# Reading a minibinder's interface with a SigE family sigma factor

Our target, from a Jiangella SigE family RNA polymerase sigma factor: MPPFEDWAHAAGPSLRRVAGLLCDHAADADDLVQETLVKVYLRWSRISRLDNPDAYVRAMLANQHVSMRRSQSRDRRGRRWPGAPAEVSHGEPAVVERSALADALAGLGARQRAVVVLRYYCDLSDEQIADALGCSQRTVRSQASRALARLRTTAAAEELG

Our starting design, an 83-residue helical minibinder: PSAAEENDDALKEFVKWFKKHEKEGNERIMYVILRLVIHILRKEKNLSPELRKEGREIIERFIKKYPDTEYGKEIAKLAKELQ

This is the structural model for those sequences.
Amino acid sequence: MPPFEDWAHAAGPSLRRVAGLLCDHAADADDLVQETLVKVYLRWSRISRLDNPDAYVRAMLANQHVSMRRSQSRDRRGRRWPGAPAEVSHGEPAVVERSALADALAGLGARQRAVVVLRYYCDLSDEQIADALGCSQRTVRSQASRALARLRTTAAAEELG
Amino acid sequence: PSAAEENDDALKEFVKWFKKHEKEGNERIMYVILRLVIHILRKEKNLSPELRKEGREIIERFIKKYPDTEYGKEIAKLAKELQ
Repeated sequence: MPPFEDWAHAAGPSLRRVAGLLCDHAADADDLVQETLVKVYLRWSRISRLDNPDAYVRAMLANQHVSMRRSQSRDRRGRRWPGAPAEVSHGEPAVVERSALADALAGLGARQRAVVVLRYYCDLSDEQIADALGCSQRTVRSQASRALARLRTTAAAEELG
Repeated sequence: PSAAEENDDALKEFVKWFKKHEKEGNERIMYVILRLVIHILRKEKNLSPELRKEGREIIERFIKKYPDTEYGKEIAKLAKELQ
């Protein structure tokens, strides 16, 4: 069981990659990771003893994202901070610049995006996703189905355009 | 305990950790901890003045020690946003 700070350093790149898929902007992704890591620290004795701490933390990250989107609806208008490390740290949130995947995900609502990212990128079970997002497994399945249909349409549009 | 009390406790432990390891510690690990420190300082409005000062002091020591590295520059940029 590593100390929190060693675990956080090792897990950071993966968490930032997931956050980059969830968030439209690097500053939002960085805030999401930092807020989640503080909560992980506060619960580290319990989380570190779970069978799969990394999966649990990814679910926490998604839950935090949904929560922050709700708060941001009344928040400041897009004051974009370069305070997030754009591509600063060694390697990686390079994920964000790319990609057709990130662009396609941006068209989804926050919950649909979280479902797709957790299910397909993070390989969480529908039960784990449902617990993290505070909804039913049936809702997870329907949100995933709708999201995939939109992604298929977006991919087709990009091929034509 | 309340979220504010937990954040106070976390910040105290991060400051303690930094002071223990700042001489021989890994710059990347210190950067991770200081990002959390800055996040708490930015979000938590009811920190004691003493704890807030301690958090700022370890940030300034890191910036002074690593003024030319990407980690040091990034921490310096984030620290300017705390005002």

The site is mostly helical. It takes in target P3, F4, E5, D6, A8 and H9, along with D31, Q34, E35, L37, V38, K39, Y41, L42 and R43. All structures and binding outcomes here are computed, not measured.

We compare each candidate with the incumbent, the best design so far. Initially that is the starting design, which the model cannot place reliably on the target.

## 1. E13→F and K43→Y

If E13→F with K43→Y is tested, it should come out behind the incumbent. Both mutations exchange a charge for an aromatic ring, in binder helices 1 and 2 respectively. Neither design docks convincingly, so contacts cannot tell us why.

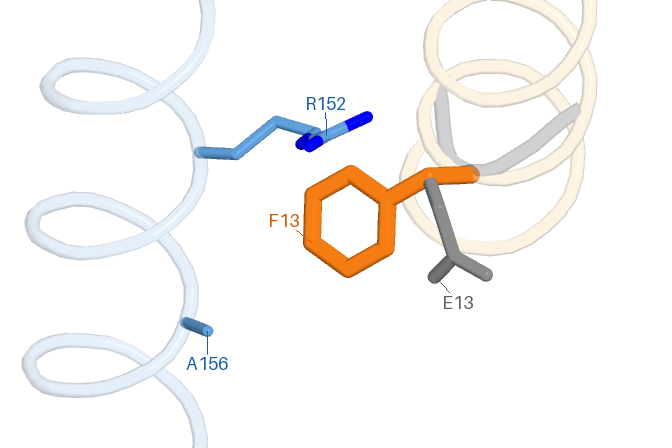
E13→F near target R152 and A156, with the old binder laid onto the new pose; the old side chain is gray, the new orange and target residues blue. Each close-up shows one of several predicted models, with close polar atoms joined by dashes; the description keeps to bonds found in a majority of the models.

## 2. F14→W and Y31→F

For F14→W with Y31→F, the model predicts impaired binding. One enlarges a ring in helix 1, and the other removes a hydroxyl in helix 2. We still have no trustworthy interface to interpret, and we keep the starting design.

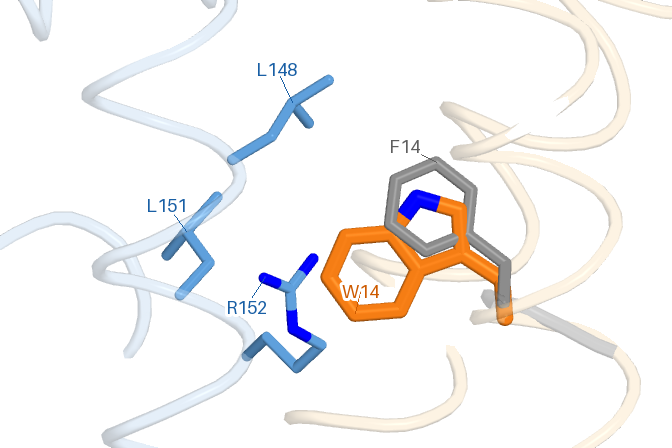
F14→W near target L148, L151 and R152, with the old binder laid onto the new pose.

## 3. E13→K and F14→L

With E13→K and F14→L in place, the target is predicted to be engaged far better. The binder now has a credible pose, with both new helix 1 residues resting against target Y41.

Lysine's long hydrocarbon stem can lie along a ring, and leucine may fit where phenylalanine is too bulky. We cannot divide the credit, and both mutations go forward in the new incumbent.

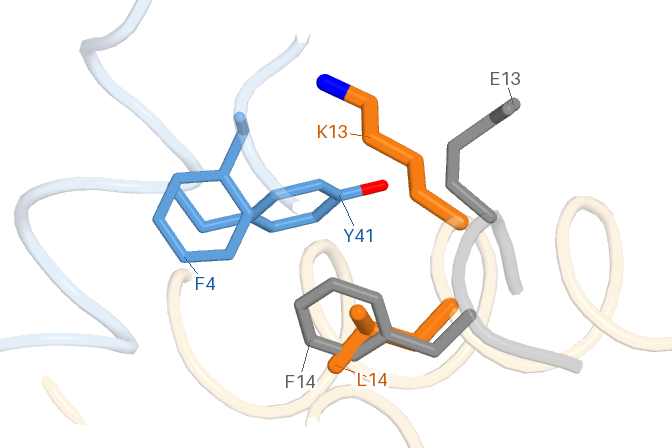
F14→L and E13→K with target F4 and Y41.

## 4. L14→V and K77→G

The variant with L14→V and K77→G comes out near parity in predicted affinity. Valine keeps leucine's contact with target Y41, suggesting that either aliphatic side chain serves. Position 77, in helix 4, makes no lasting target contact before or after. Binder I29 picks up target D6, but the incumbent stays.

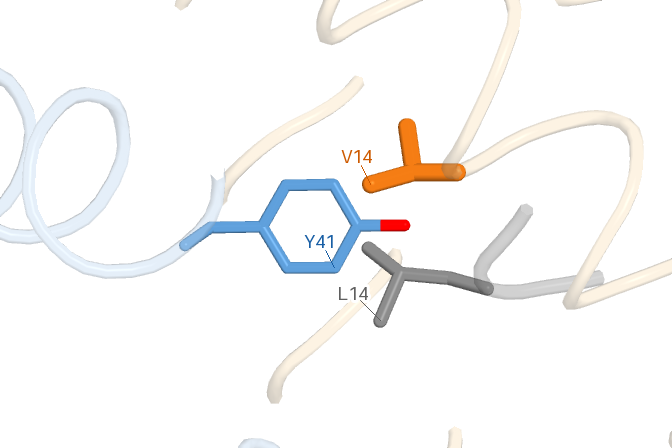
L14→V beside target Y41.

## 5. N7→V and A10→K

The computed effect of N7→V with A10→K is strongly unfavorable for binding. In the incumbent's helix 1, N7 only grazes target V38, while A10 sits against target L42. The candidate has no dependable pose. Perhaps lysine overfills a space that suits alanine, though the valine may also contribute.

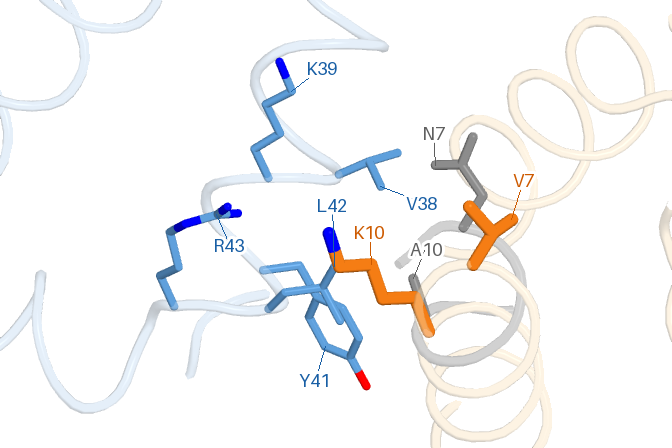
A10→K and N7→V laid onto the earlier pose, with target V38, K39, Y41, L42 and R43.

## 6. L36→M and Y71→Q

Put L36→M with Y71→Q to the test, and we expect it to finish far behind the incumbent. Binder L36, in helix 2, nestles against target F4 and L37, while Y71, in helix 4, just brushes target H9. After mutation, the placement becomes uncertain. Flexible methionine may suit that hydrophobic patch less well than branched leucine, but its effect is not isolated.

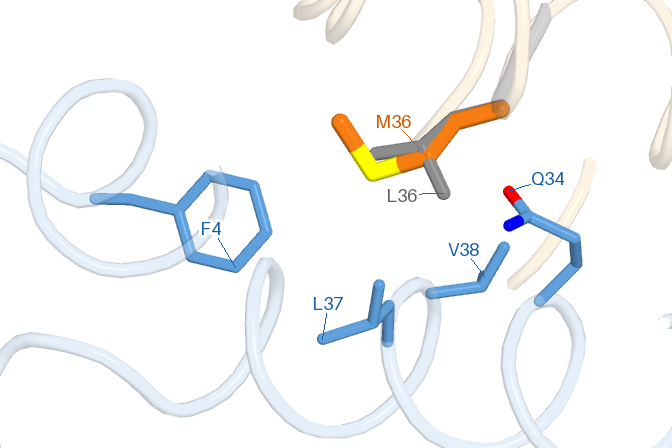
L36→M laid onto the earlier pose, with target F4, Q34, L37 and V38.

## 7. A10→S and K43→R

The model's output for A10→S with K43→R is severely impaired binding. Beforehand, binder A10 meets target L42 and binder K43 scarcely reaches target D31; afterward, no reliable pose remains. Serine is small, so if position 10 is responsible, polarity beside that leucine may matter as well as size.

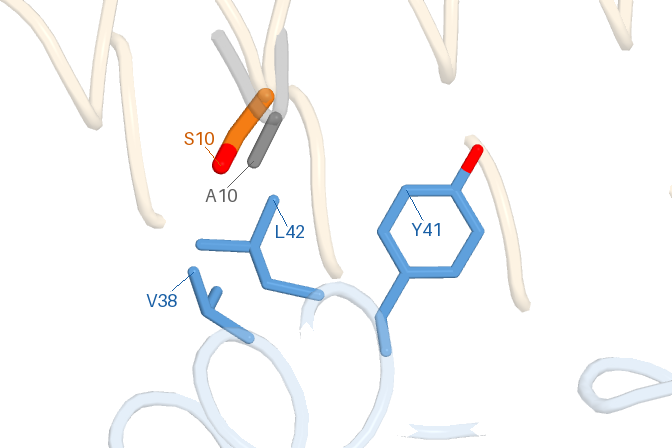
A10→S laid onto the earlier pose, with target V38, Y41 and L42.

## 8. W17→D

With W17→D in place, modelled engagement of the target is far better. The tryptophan, in helix 1, leans on target E5 and hydrogen-bonds to it. Aspartate bonds to target Y41 instead, and the pose shifts. Binder K13 and L14 gain backbone hydrogen bonds to Y41, and binder R28 forms a salt bridge with target D6, while binder I29 leaves target H9.

Notice that D17 sits near the like charge of target E5. Removing the bulky ring plausibly allows a fit around Y41 that outweighs the repulsion. This candidate becomes the incumbent.

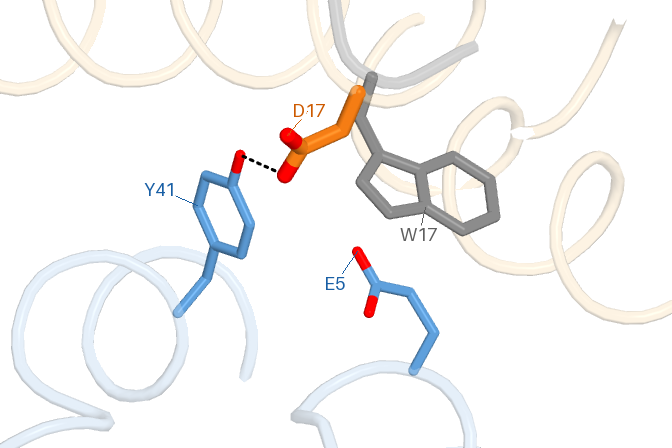
W17→D with target E5 and Y41.

## 9. E6→K and H39→G

Combining E6→K and H39→G gives a large loss of predicted affinity. Binder E6, in helix 1, touches target L42 and forms a salt bridge with target R43. Binder H39, in helix 2, lies against target Q34 and E35, hydrogen-bonding to the latter.

The candidate cannot be placed with confidence. Either mutation could explain that: lysine would face another positive charge, while glycine removes a side chain and tends to loosen helices.

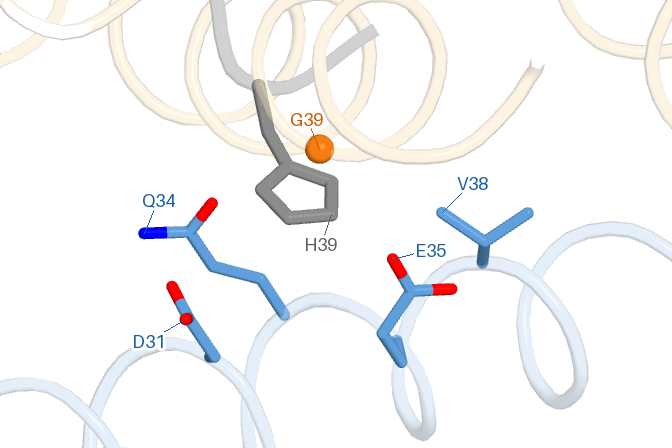
H39→G with target D31, Q34, E35 and V38.

## 10. I29→R and R35→A

Together, I29→R and R35→A have a favorable effect on predicted binding. Both are in helix 2. R29 keeps isoleucine's packing against target E5 and adds a salt bridge to target D6. Position 35 gives up its bridge to target D30 and merely skims target Q34. Meanwhile, binder H21 gains packing and a hydrogen bond with target E5.

Positive charge may be more useful beside the target's acidic E5 and D6, although neither mutation is tried alone. We carry both forward.

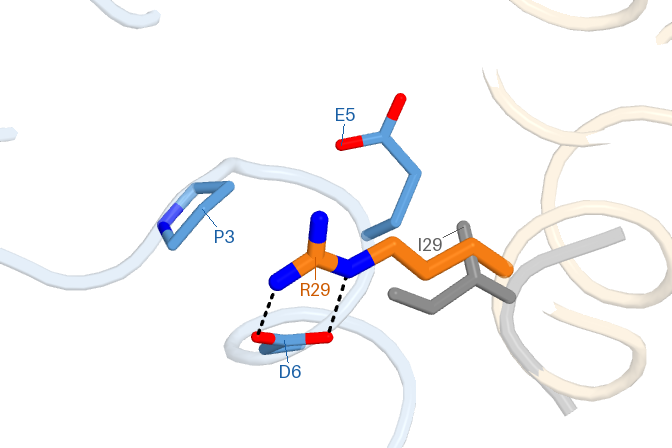
I29→R with target P3, E5 and D6.

## 11. K13→I and K43→A

If we test K13→I with K43→A, it should fall well behind the incumbent. Isoleucine still touches target Y41, but the backbone hydrogen bonds from binder positions 13 and 14 disappear. A43 loses lysine's salt bridge to target D31 and only grazes target E35. New packing, of binder R29 on target P3 and binder L36 on target Y41, apparently cannot replace those polar contacts.

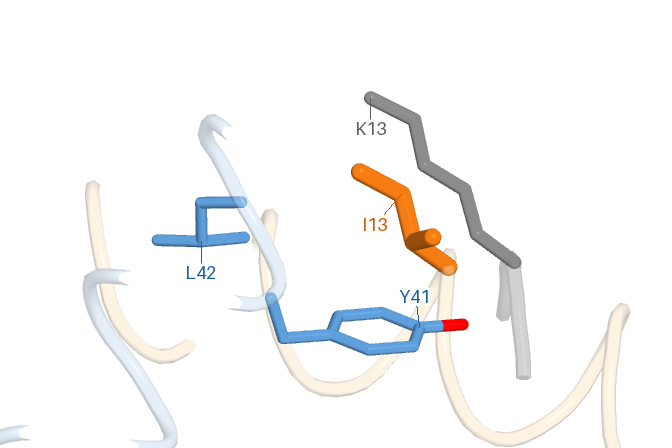
K13→I with target Y41 and L42.

## 12. L14→W and A35→Y

For L14→W with A35→Y, the model reports much weaker binding. Tryptophan spans target V38 and Y41, tyrosine meets target Q34, and binder H39 and R42 gain hydrogen bonds to Q34. However, the backbone bonds from binder positions 13 and 14 to Y41 are lost, and binder L36 leaves V38. The large ring at 14 may be crowding its neighbors, which would fit candidate 2 as well.

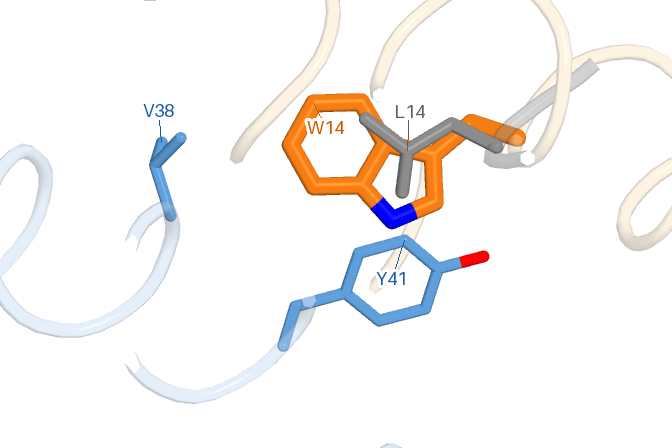
L14→W with target V38 and Y41.

## 13. D9→N and R28→E

With D9→N and R28→E in place, we expect the target to be engaged about as well as before. Binder position 9 loses only a glancing contact with target L42. Position 28 stays against target H9, though it now carries a negative charge near target D6, and binder L36 adds target Y41. Neither original charge appears essential, and the incumbent holds.

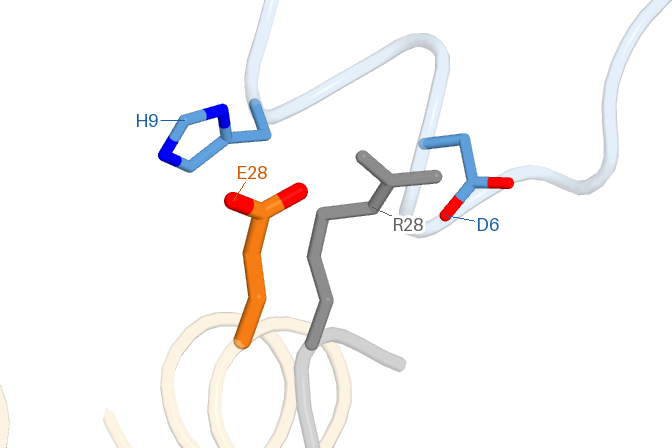
R28→E with target D6 and H9.

## 14. R42→P

The R42→P variant shows rough parity in predicted affinity. Helix 2 loses a salt bridge to target D31, proline makes no steady contact, and binder L36 gains target Y41. Binder K43, which also pairs with D31, may cover the loss. Proline usually disrupts helices, and the contacts do not explain its tolerance here. We keep arginine.

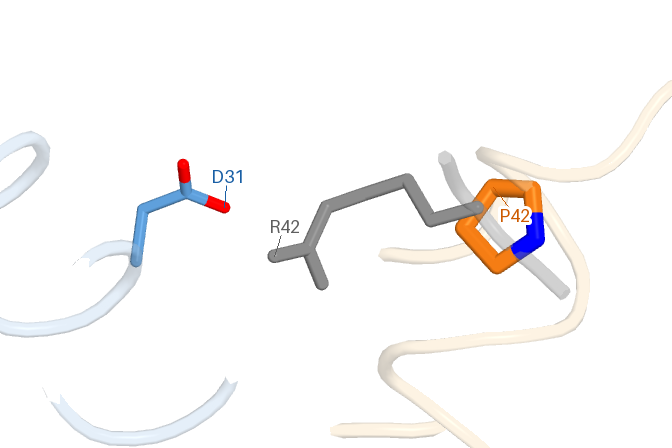
R42→P beside target D31.

## 15. H21→K and K43→N

The modelled effect of H21→K with K43→N is highly unfavorable for binding. In the incumbent, H21 in helix 1 hydrogen-bonds to target E5, and K43 pairs with target D31. The candidate has no convincing pose. Lysine may not reproduce histidine's geometry despite its suitable charge, and short, neutral asparagine cannot make a salt bridge.

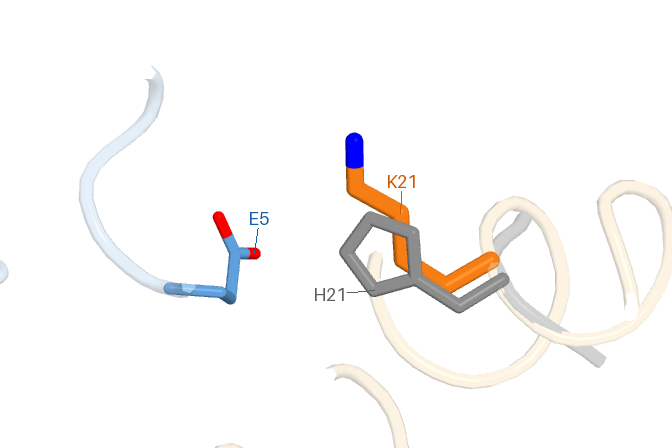
H21→K laid onto the earlier pose, with target E5.

## 16. L36→M and H39→R

If tested, L36→M with H39→R should trail the incumbent. Methionine retains target F4, L37 and V38 and adds Y41, while binder E6 gains a salt bridge to target K39. Arginine keeps target Q34 but loses histidine's contacts with target D31 and E35, including the hydrogen bond. That points toward position 39, although methionine also features in candidate 6's decline.

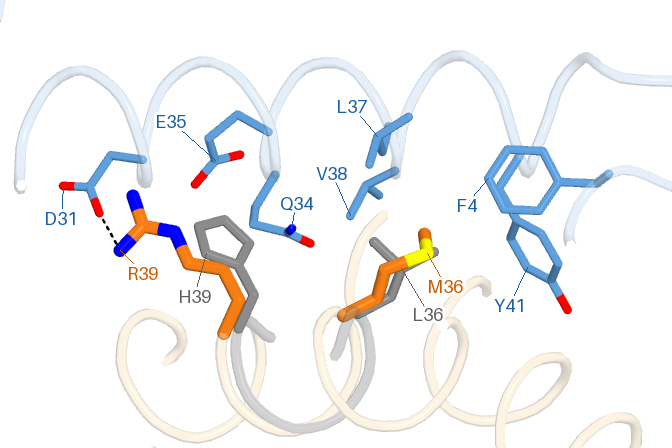
L36→M and H39→R with target F4, D31, Q34, E35, L37, V38 and Y41.

## What this target wants

The best design is candidate 10, carrying E13→K, F14→L, W17→D, I29→R and R35→A. It has a confidently modelled interface and is predicted to bind far better than the start.

Its sequence: PSAAEENDDALKKLVKDFKKHEKEGNERRMYVILALVIHILRKEKNLSPELRKEGREIIERFIKKYPDTEYGKEIAKLAKELQ

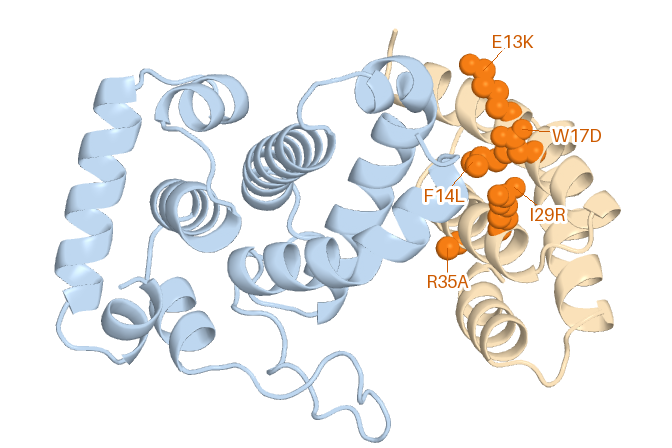
The final complex, with the target pale blue, the binder pale orange and side chains that differ from the start as orange spheres.

The predictions favor an interface carried by binder helices 1 and 2. Around target Y41, they favor lysine at 13, a modest aliphatic residue at 14 and aspartate at 17, with the backbone close enough to hydrogen-bond. Only the aspartate's benefit is isolated. Nearby, small, nonpolar A10 and acidic E6 on the binder meet target L42 and R43.

Binder V32, I33, L36 and I40 supply central packing, with L36 against the target's hydrophobic F4, L37 and V38. The target's acidic residues take polar or positive partners: binder H21 for E5, R29 for D6, H39 for E35 and K43 for D31. From helix 4, Y71 hydrogen-bonds to target H9.

Binder positions 9, 28, 42 and 77 tolerate the substitutions tried. The predictions argue against tryptophan at 14 or 17 and, less certainly because the mutations come in pairs, against polar residues at 10, methionine at 36, charge reversal at 6, and replacing K13, H21, H39 or K43.